The starting design is a 65-residue minibinder against a YopX protein domain-containing protein from Lactobacillaceae. Its fourth strand pairs with a target strand through backbone hydrogen bonds, while its sheet and helix cover neighbouring nonpolar side chains. All structures and outcomes here are computed predictions, not laboratory measurements.

Target: MNRQIKFRGYVKDISEFGDDVVPHKGHFVFGNLIHVKAFSYIVGEMVEANDEYATLEYWKPVDNENIDEFTGLKDRNGKEIYEGDILAWHSNIYRKQDWVGLVTYRGAGFAVQESGKARSTSGWLECASREGSNIVEIIGNVHENPELLEADK

Starting design: MRRVYVLDNVSIILEKIGGRYYVLIEFRREDGSTFYLSPRNPLTKKEIERFAATAVENGFVLVEN

Predicted complex (target, then binder):
Amino acid sequence: MNRQIKFRGYVKDISEFGDDVVPHKGHFVFGNLIHVKAFSYIVGEMVEANDEYATLEYWKPVDNENIDEFTGLKDRNGKEIYEGDILAWHSNIYRKQDWVGLVTYRGAGFAVQESGKARSTSGWLECASREGSNIVEIIGNVHENPELLEADK
Amino acid sequence: MRRVYVLDNVSIILEKIGGRYYVLIEFRREDGSTFYLSPRNPLTKKEIERFAATAVENGFVLVEN
Repeated sequence: MNRQIKFRGYVKDISEFGDDVVPHKGHFVFGNLIHVKAFSYIVGEMVEANDEYATLEYWKPVDNENIDEFTGLKDRNGKEIYEGDILAWHSNIYRKQDWVGLVTYRGAGFAVQESGKARSTSGWLECASREGSNIVEIIGNVHENPELLEADK
Repeated sequence: MRRVYVLDNVSIILEKIGGRYYVLIEFRREDGSTFYLSPRNPLTKKEIERFAATAVENGFVLVEN
């Protein structure tokens, strides 16, 4: 198994982090995912466990639609690419016109749904997996920047 | 305040202690023993009330209030 399995959760109202116990980067909490019935939680490390209980470093309830899985890949700047990220593809050395796409999970893996096209492809992510030729860049995410997916950018 | 919501083998216990709100999750095992998930962080009142409302929407039944 080569890929770290981890998640992030988007929390629309940042004041819901309360005090500083739950670590977050802006609207996102990062960690492991647990389900209890229909509820989902992004949780920290297990700090104590025995036959009677477990204590988690932190936990944060997050709506199911706001949970993004780590793809195992990084963009050209070394930032970790998650499901829900919006990528720019820098394909033309003579101009700055970029293609834009949304990282999704479909079929048996992660893919990119290009803005303005009906299909998705794994090719952007295959490029990101190759050292020295990584030309994708995270420019936003679907939770905060849905406007970036509008056609004719 | 103490509220307990139950669905199947799971109990969600919401409790106010010393001005702060906490959640404790209790799992009843098939052998009759129990296991607790005890996060270290408190929750806000808004989070507790949203959690309670969501629990009822998802079939949990309030059994202690």

## Design 1: V23I

Binder V23, in the third strand, rests against target W59. What does the slightly larger isoleucine do?

Result: Predicted affinity holds level, and valine stays. The modelled pose is uncertain, so the new contacts cannot be read.

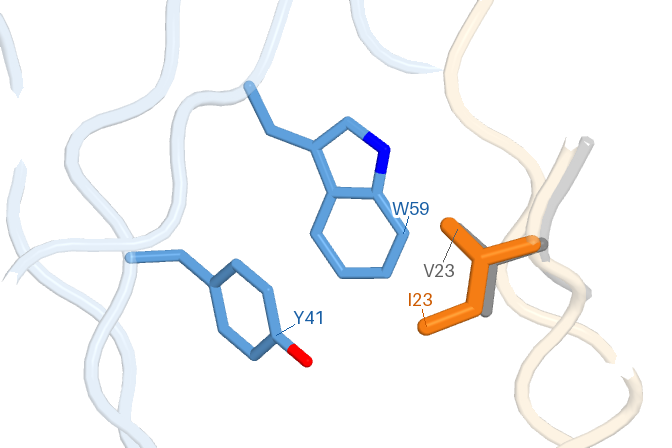
V23I beside target Y41 and W59, with the old side chain gray, the new one orange and target residues blue. Only one of the repeated predictions is pictured each time, with dashes for its possible hydrogen bonds; the text follows the consensus of the predictions, so the two can differ.

## Design 2: F27I

On the same strand, binder F27 touches target V36. Can isoleucine stand in for the ring?

Result: There is little change in predicted affinity, and F27 remains. Isoleucine finds no steady partner. Elsewhere, binder N41 loses contacts while N9, K46 and N58 gain some, perhaps in compensation.

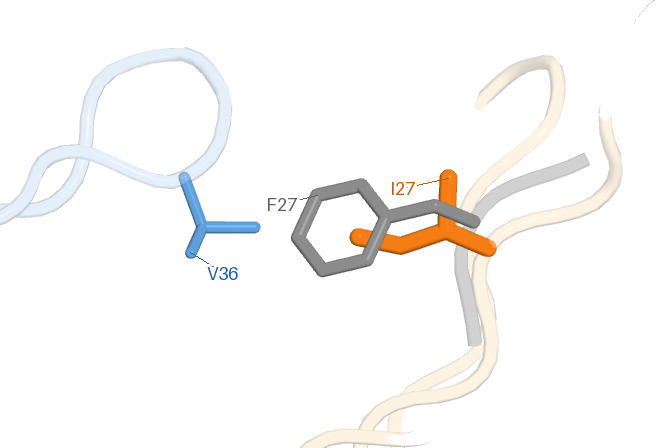
F27I with target V36.

## Design 3: Y36T

Binder Y36, in the fourth strand, forms backbone hydrogen bonds with target E52 and A54 and leans on target Y53. How does threonine compare?

Result: Predicted affinity rises, making this the best design so far. The backbone bonds survive without the Y53 contact. Binder V10 and L43 now reach target V36 and P61 respectively, while binder L37 leaves target W59. Threonine's branched side chain favors strands and may steady the pairing.

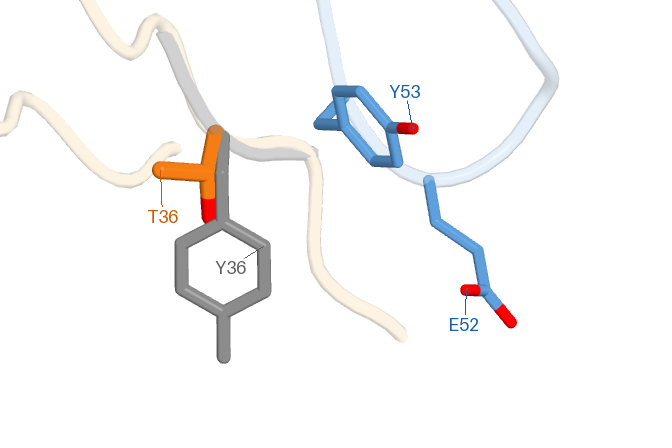
Y36T with target E52 and Y53.

## Design 4: T36V

Binder T36 holds target E52 and A54 through its backbone. What if valine replaces its hydroxyl with a methyl?

Result: Predicted affinity is about the same, so T36 stays. The same bonds form, suggesting that the shared branched shape matters more than the hydroxyl.

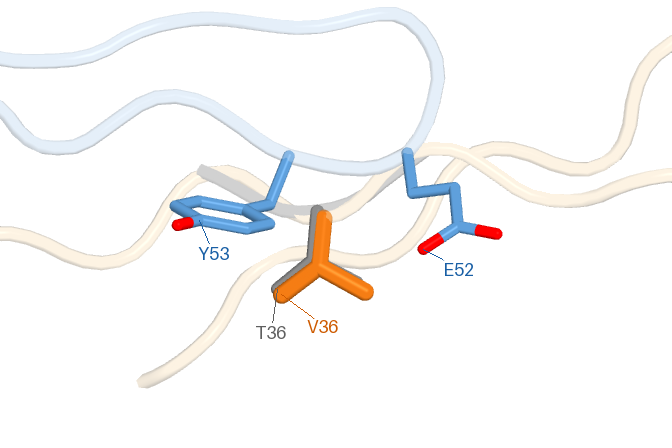
T36V with target E52 and Y53.

## Design 5: R40G

Binder loop residue R40 lies against target V47 and T55 and bonds to the backbone of target L56. What follows from removing its side chain?

Result: The substitution leaves predicted affinity much as it was and is not kept. Glycine retains the backbone bond and binder S38 adds another to L56, possibly offsetting the lost packing.

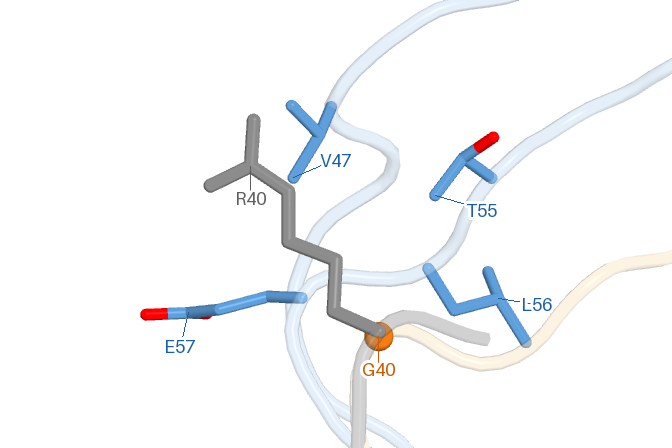
R40G with target V47, T55, L56 and E57.

## Design 6: F27V

Binder F27 still meets target V36. How does the smaller valine fare?

Result: Predicted affinity falls, and F27 stays. No reliable pose emerges. Valine may be too small where isoleucine sufficed, although isoleucine was tried before Y36T was in place.

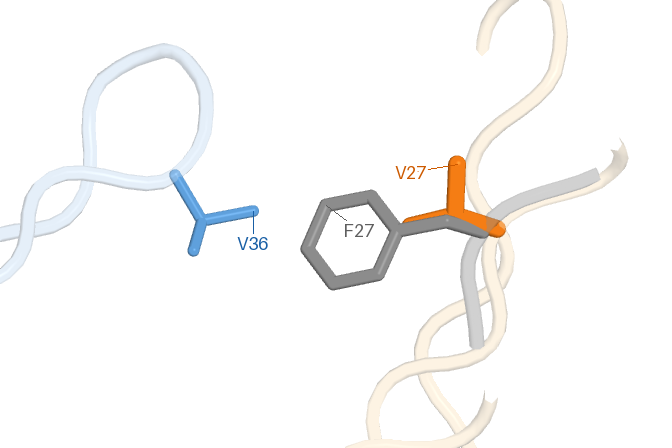
F27V with target V36.

## Design 7: D8W

In a binder loop, D8 lies against target K37 and forms a salt bridge with it. What happens with tryptophan?

Result: Predicted affinity drops, so D8 is retained. The variant cannot be placed with confidence, but a bulky, neutral ring cannot supply a salt bridge, which is a plausible cause.

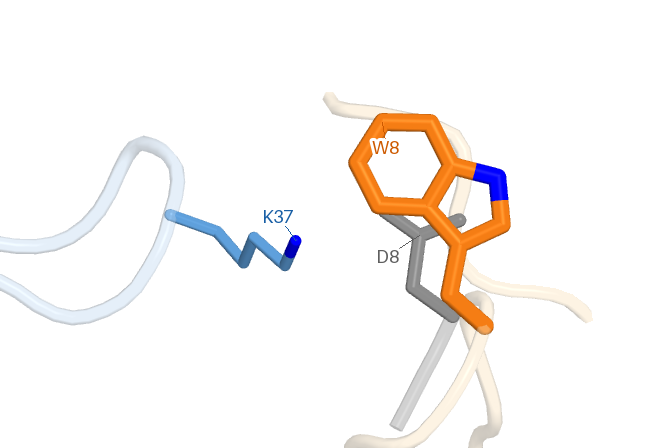
D8W, laid onto the earlier design's pose, with target K37.

## Design 8: P39K and K46Y

Binder P39, in the fourth strand, touches target W59, and binder K46, in the helix, forms a salt bridge with target D13. What do P39K and K46Y do together?

Result: The pair lowers predicted affinity and is set aside. The pose is uncertain. A charge beside nonpolar target residues or the removal of the salt bridge could be responsible, and the two cannot be separated.

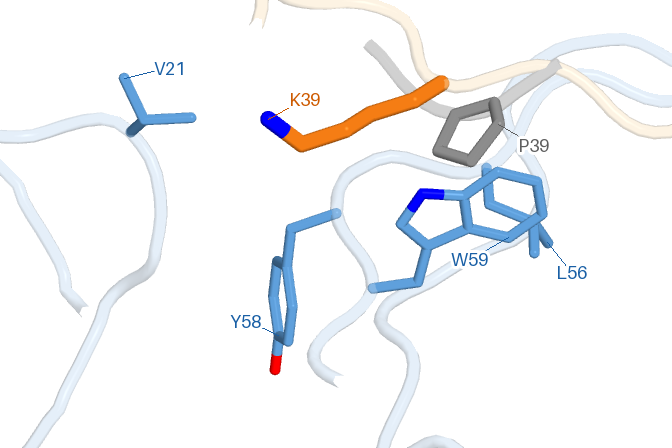
P39K with target V21, L56, Y58 and W59.

## Design 9: V23L and K46R

Binder V23 contacts target W59, while binder K46 pairs with target D13. How do leucine and arginine compare?

Result: Predicted affinity barely moves, and neither is kept. Both retain their partners, as might be expected when nonpolar character and positive charge are preserved.

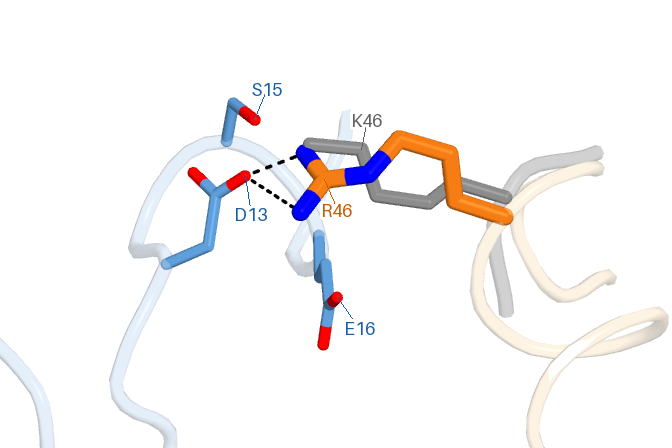
K46R with target D13, S15 and E16.

## Design 10: P39A

Binder P39 meets target W59 at the end of the pairing strand. What does alanine do here?

Result: Predicted affinity rises sharply, and P39A joins Y36T in the best design so far. Alanine nestles against target L56, Y58 and W59. Binder S38 gains a backbone bond to target L56 and binder L37 regains target W59, although contacts with target V36 and T55 thin out. Proline's rigid ring probably hindered the strand from settling against the target.

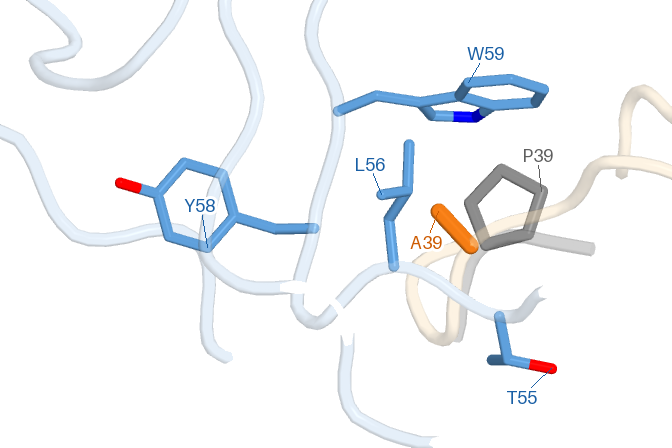
P39A with target T55, L56, Y58 and W59.

## Design 11: F35W

Binder F35, in the fourth strand, lies along target D51, E52, Y53 and A54. Does a larger ring change anything?

Result: Predicted affinity is essentially unchanged, and F35 stays. Tryptophan keeps those contacts and adds a hydrogen bond to the backbone of target N50, which may merely replace a bond to water.

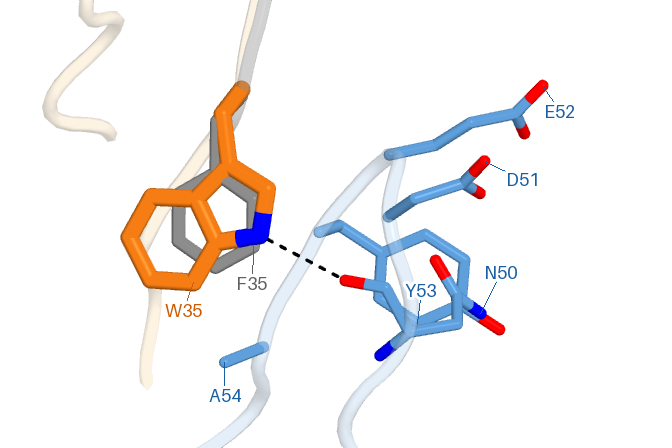
F35W with target N50, D51, E52, Y53 and A54.

## Design 12: V23N and F51L

Binder V23 touches target W59, and binder F51, in the helix, touches target F39, Y41 and P61. What comes of combining V23N with F51L?

Result: Predicted affinity rises, and both are carried forward. N23 keeps the W59 contact and hydrogen bonds to target Y41, while L51 gives up Y41 but keeps F39 and P61. The smaller leucine may leave room for the new bond, but neither substitution can be credited alone.

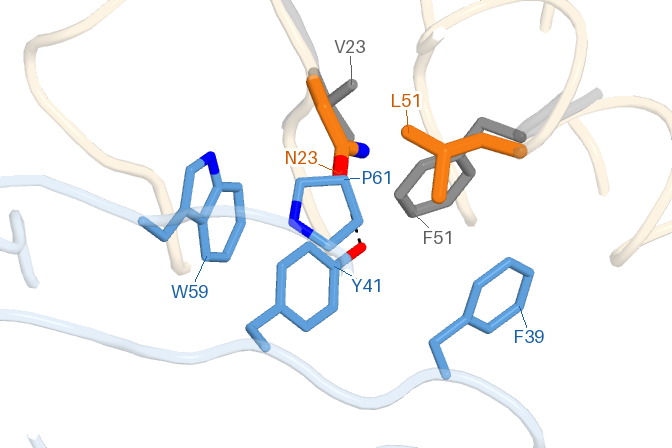
F51L and V23N with target F39, Y41, W59 and P61.

## Design 13: N41M and E47K

Binder loop residue N41 touches target V22 and Y58 and bonds to the backbone of target W59. In the helix, binder E47 forms a salt bridge with target K60 but sits near the like-charged target E16. How do N41M and E47K fare?

Result: Predicted affinity falls, and both are dropped. M41 adds contact with target V21 but loses the hydrogen bond. K47 pairs with target E16 and touches target P61, giving up K60. The lost polar interactions may outweigh the gains, though either substitution could be responsible.

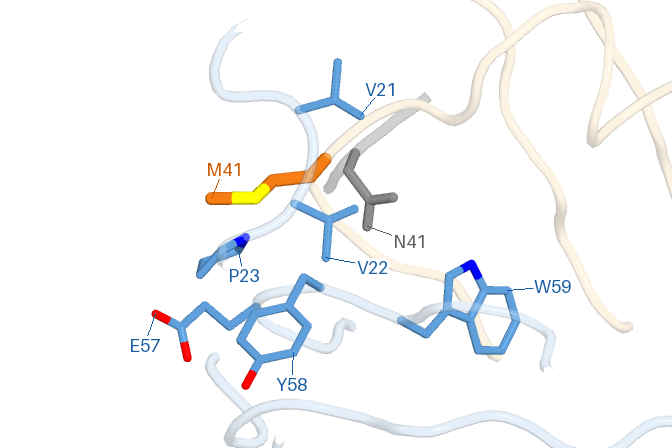
N41M with target V21, V22, P23, E57, Y58 and W59.

## Design 14: L7Y

Binder L7, in the first strand, rests on target K37. What does an aromatic side chain do there?

Result: No clear shift in predicted affinity appears, so L7 remains. Tyrosine also meets K37 while binder D8 stops packing against it, so one contact may simply replace another.

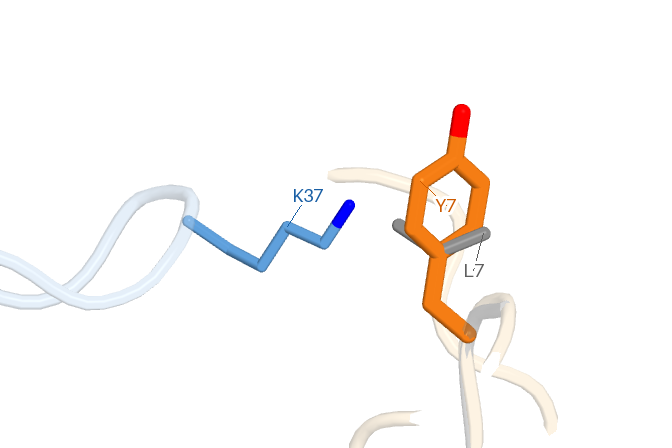
L7Y with target K37.

## Design 15: T54E

Binder T54, in the helix, touches target F39. What is the effect of a negative charge?

Result: Predicted affinity stays level, and T54 is kept. Glutamate still touches F39 and comes near target D63, with any repulsion perhaps softened by water.

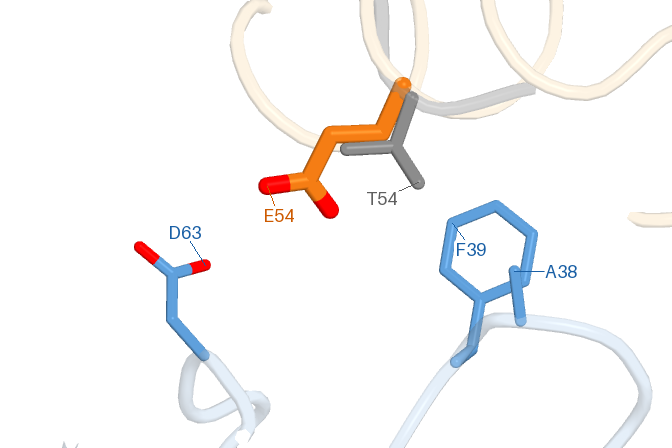
T54E with target A38, F39 and D63.

## Design 16: L51I

Binder L51 sits against target F39 and P61. Does moving the side chain's branch point matter?

Result: The two isomers give similar predicted affinity, and L51 stays. Isoleucine reaches the same partners, suggesting that this nonpolar patch accepts either shape.

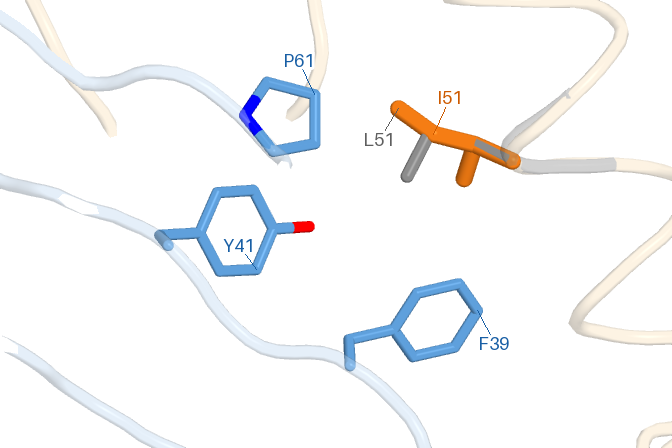
L51I with target F39, Y41 and P61.

## The final design and the target's preferences

The best design overall carries V23N, Y36T, P39A and F51L. Its predicted affinity is far above that of the start, and its interface is modelled with confidence.

Final design: MRRVYVLDNVSIILEKIGGRYYNLIEFRREDGSTFTLSARNPLTKKEIERLAATAVENGFVLVEN

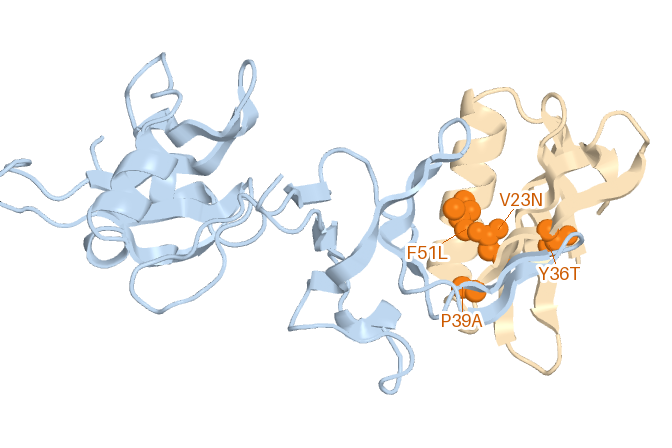
The final complex, with the target pale blue, the binder pale orange and side chains that differ from the start as orange spheres.

The predictions favor a binder strand, positions 35 to 39, that pairs with the backbone of target E52, A54 and L56. Alanine in place of proline at 39 gives the largest gain. Threonine or valine suits 36, either phenylalanine or tryptophan serves at 35, and the side chain at 40 appears dispensable.

Beside this strand, binder I25, L37 and L51 cover a nonpolar surface that includes target W59 and F39. Asparagine at 23, bonding to target Y41, is favored in combination with leucine or isoleucine at 51.

Around the edge, the predictions favor keeping binder D8 opposite target K37, lysine or arginine at 46 opposite target D13, and binder N41 and E47 with their polar partners. They disfavor valine at 27, tryptophan at 8, and the pairs P39K with K46Y and N41M with E47K.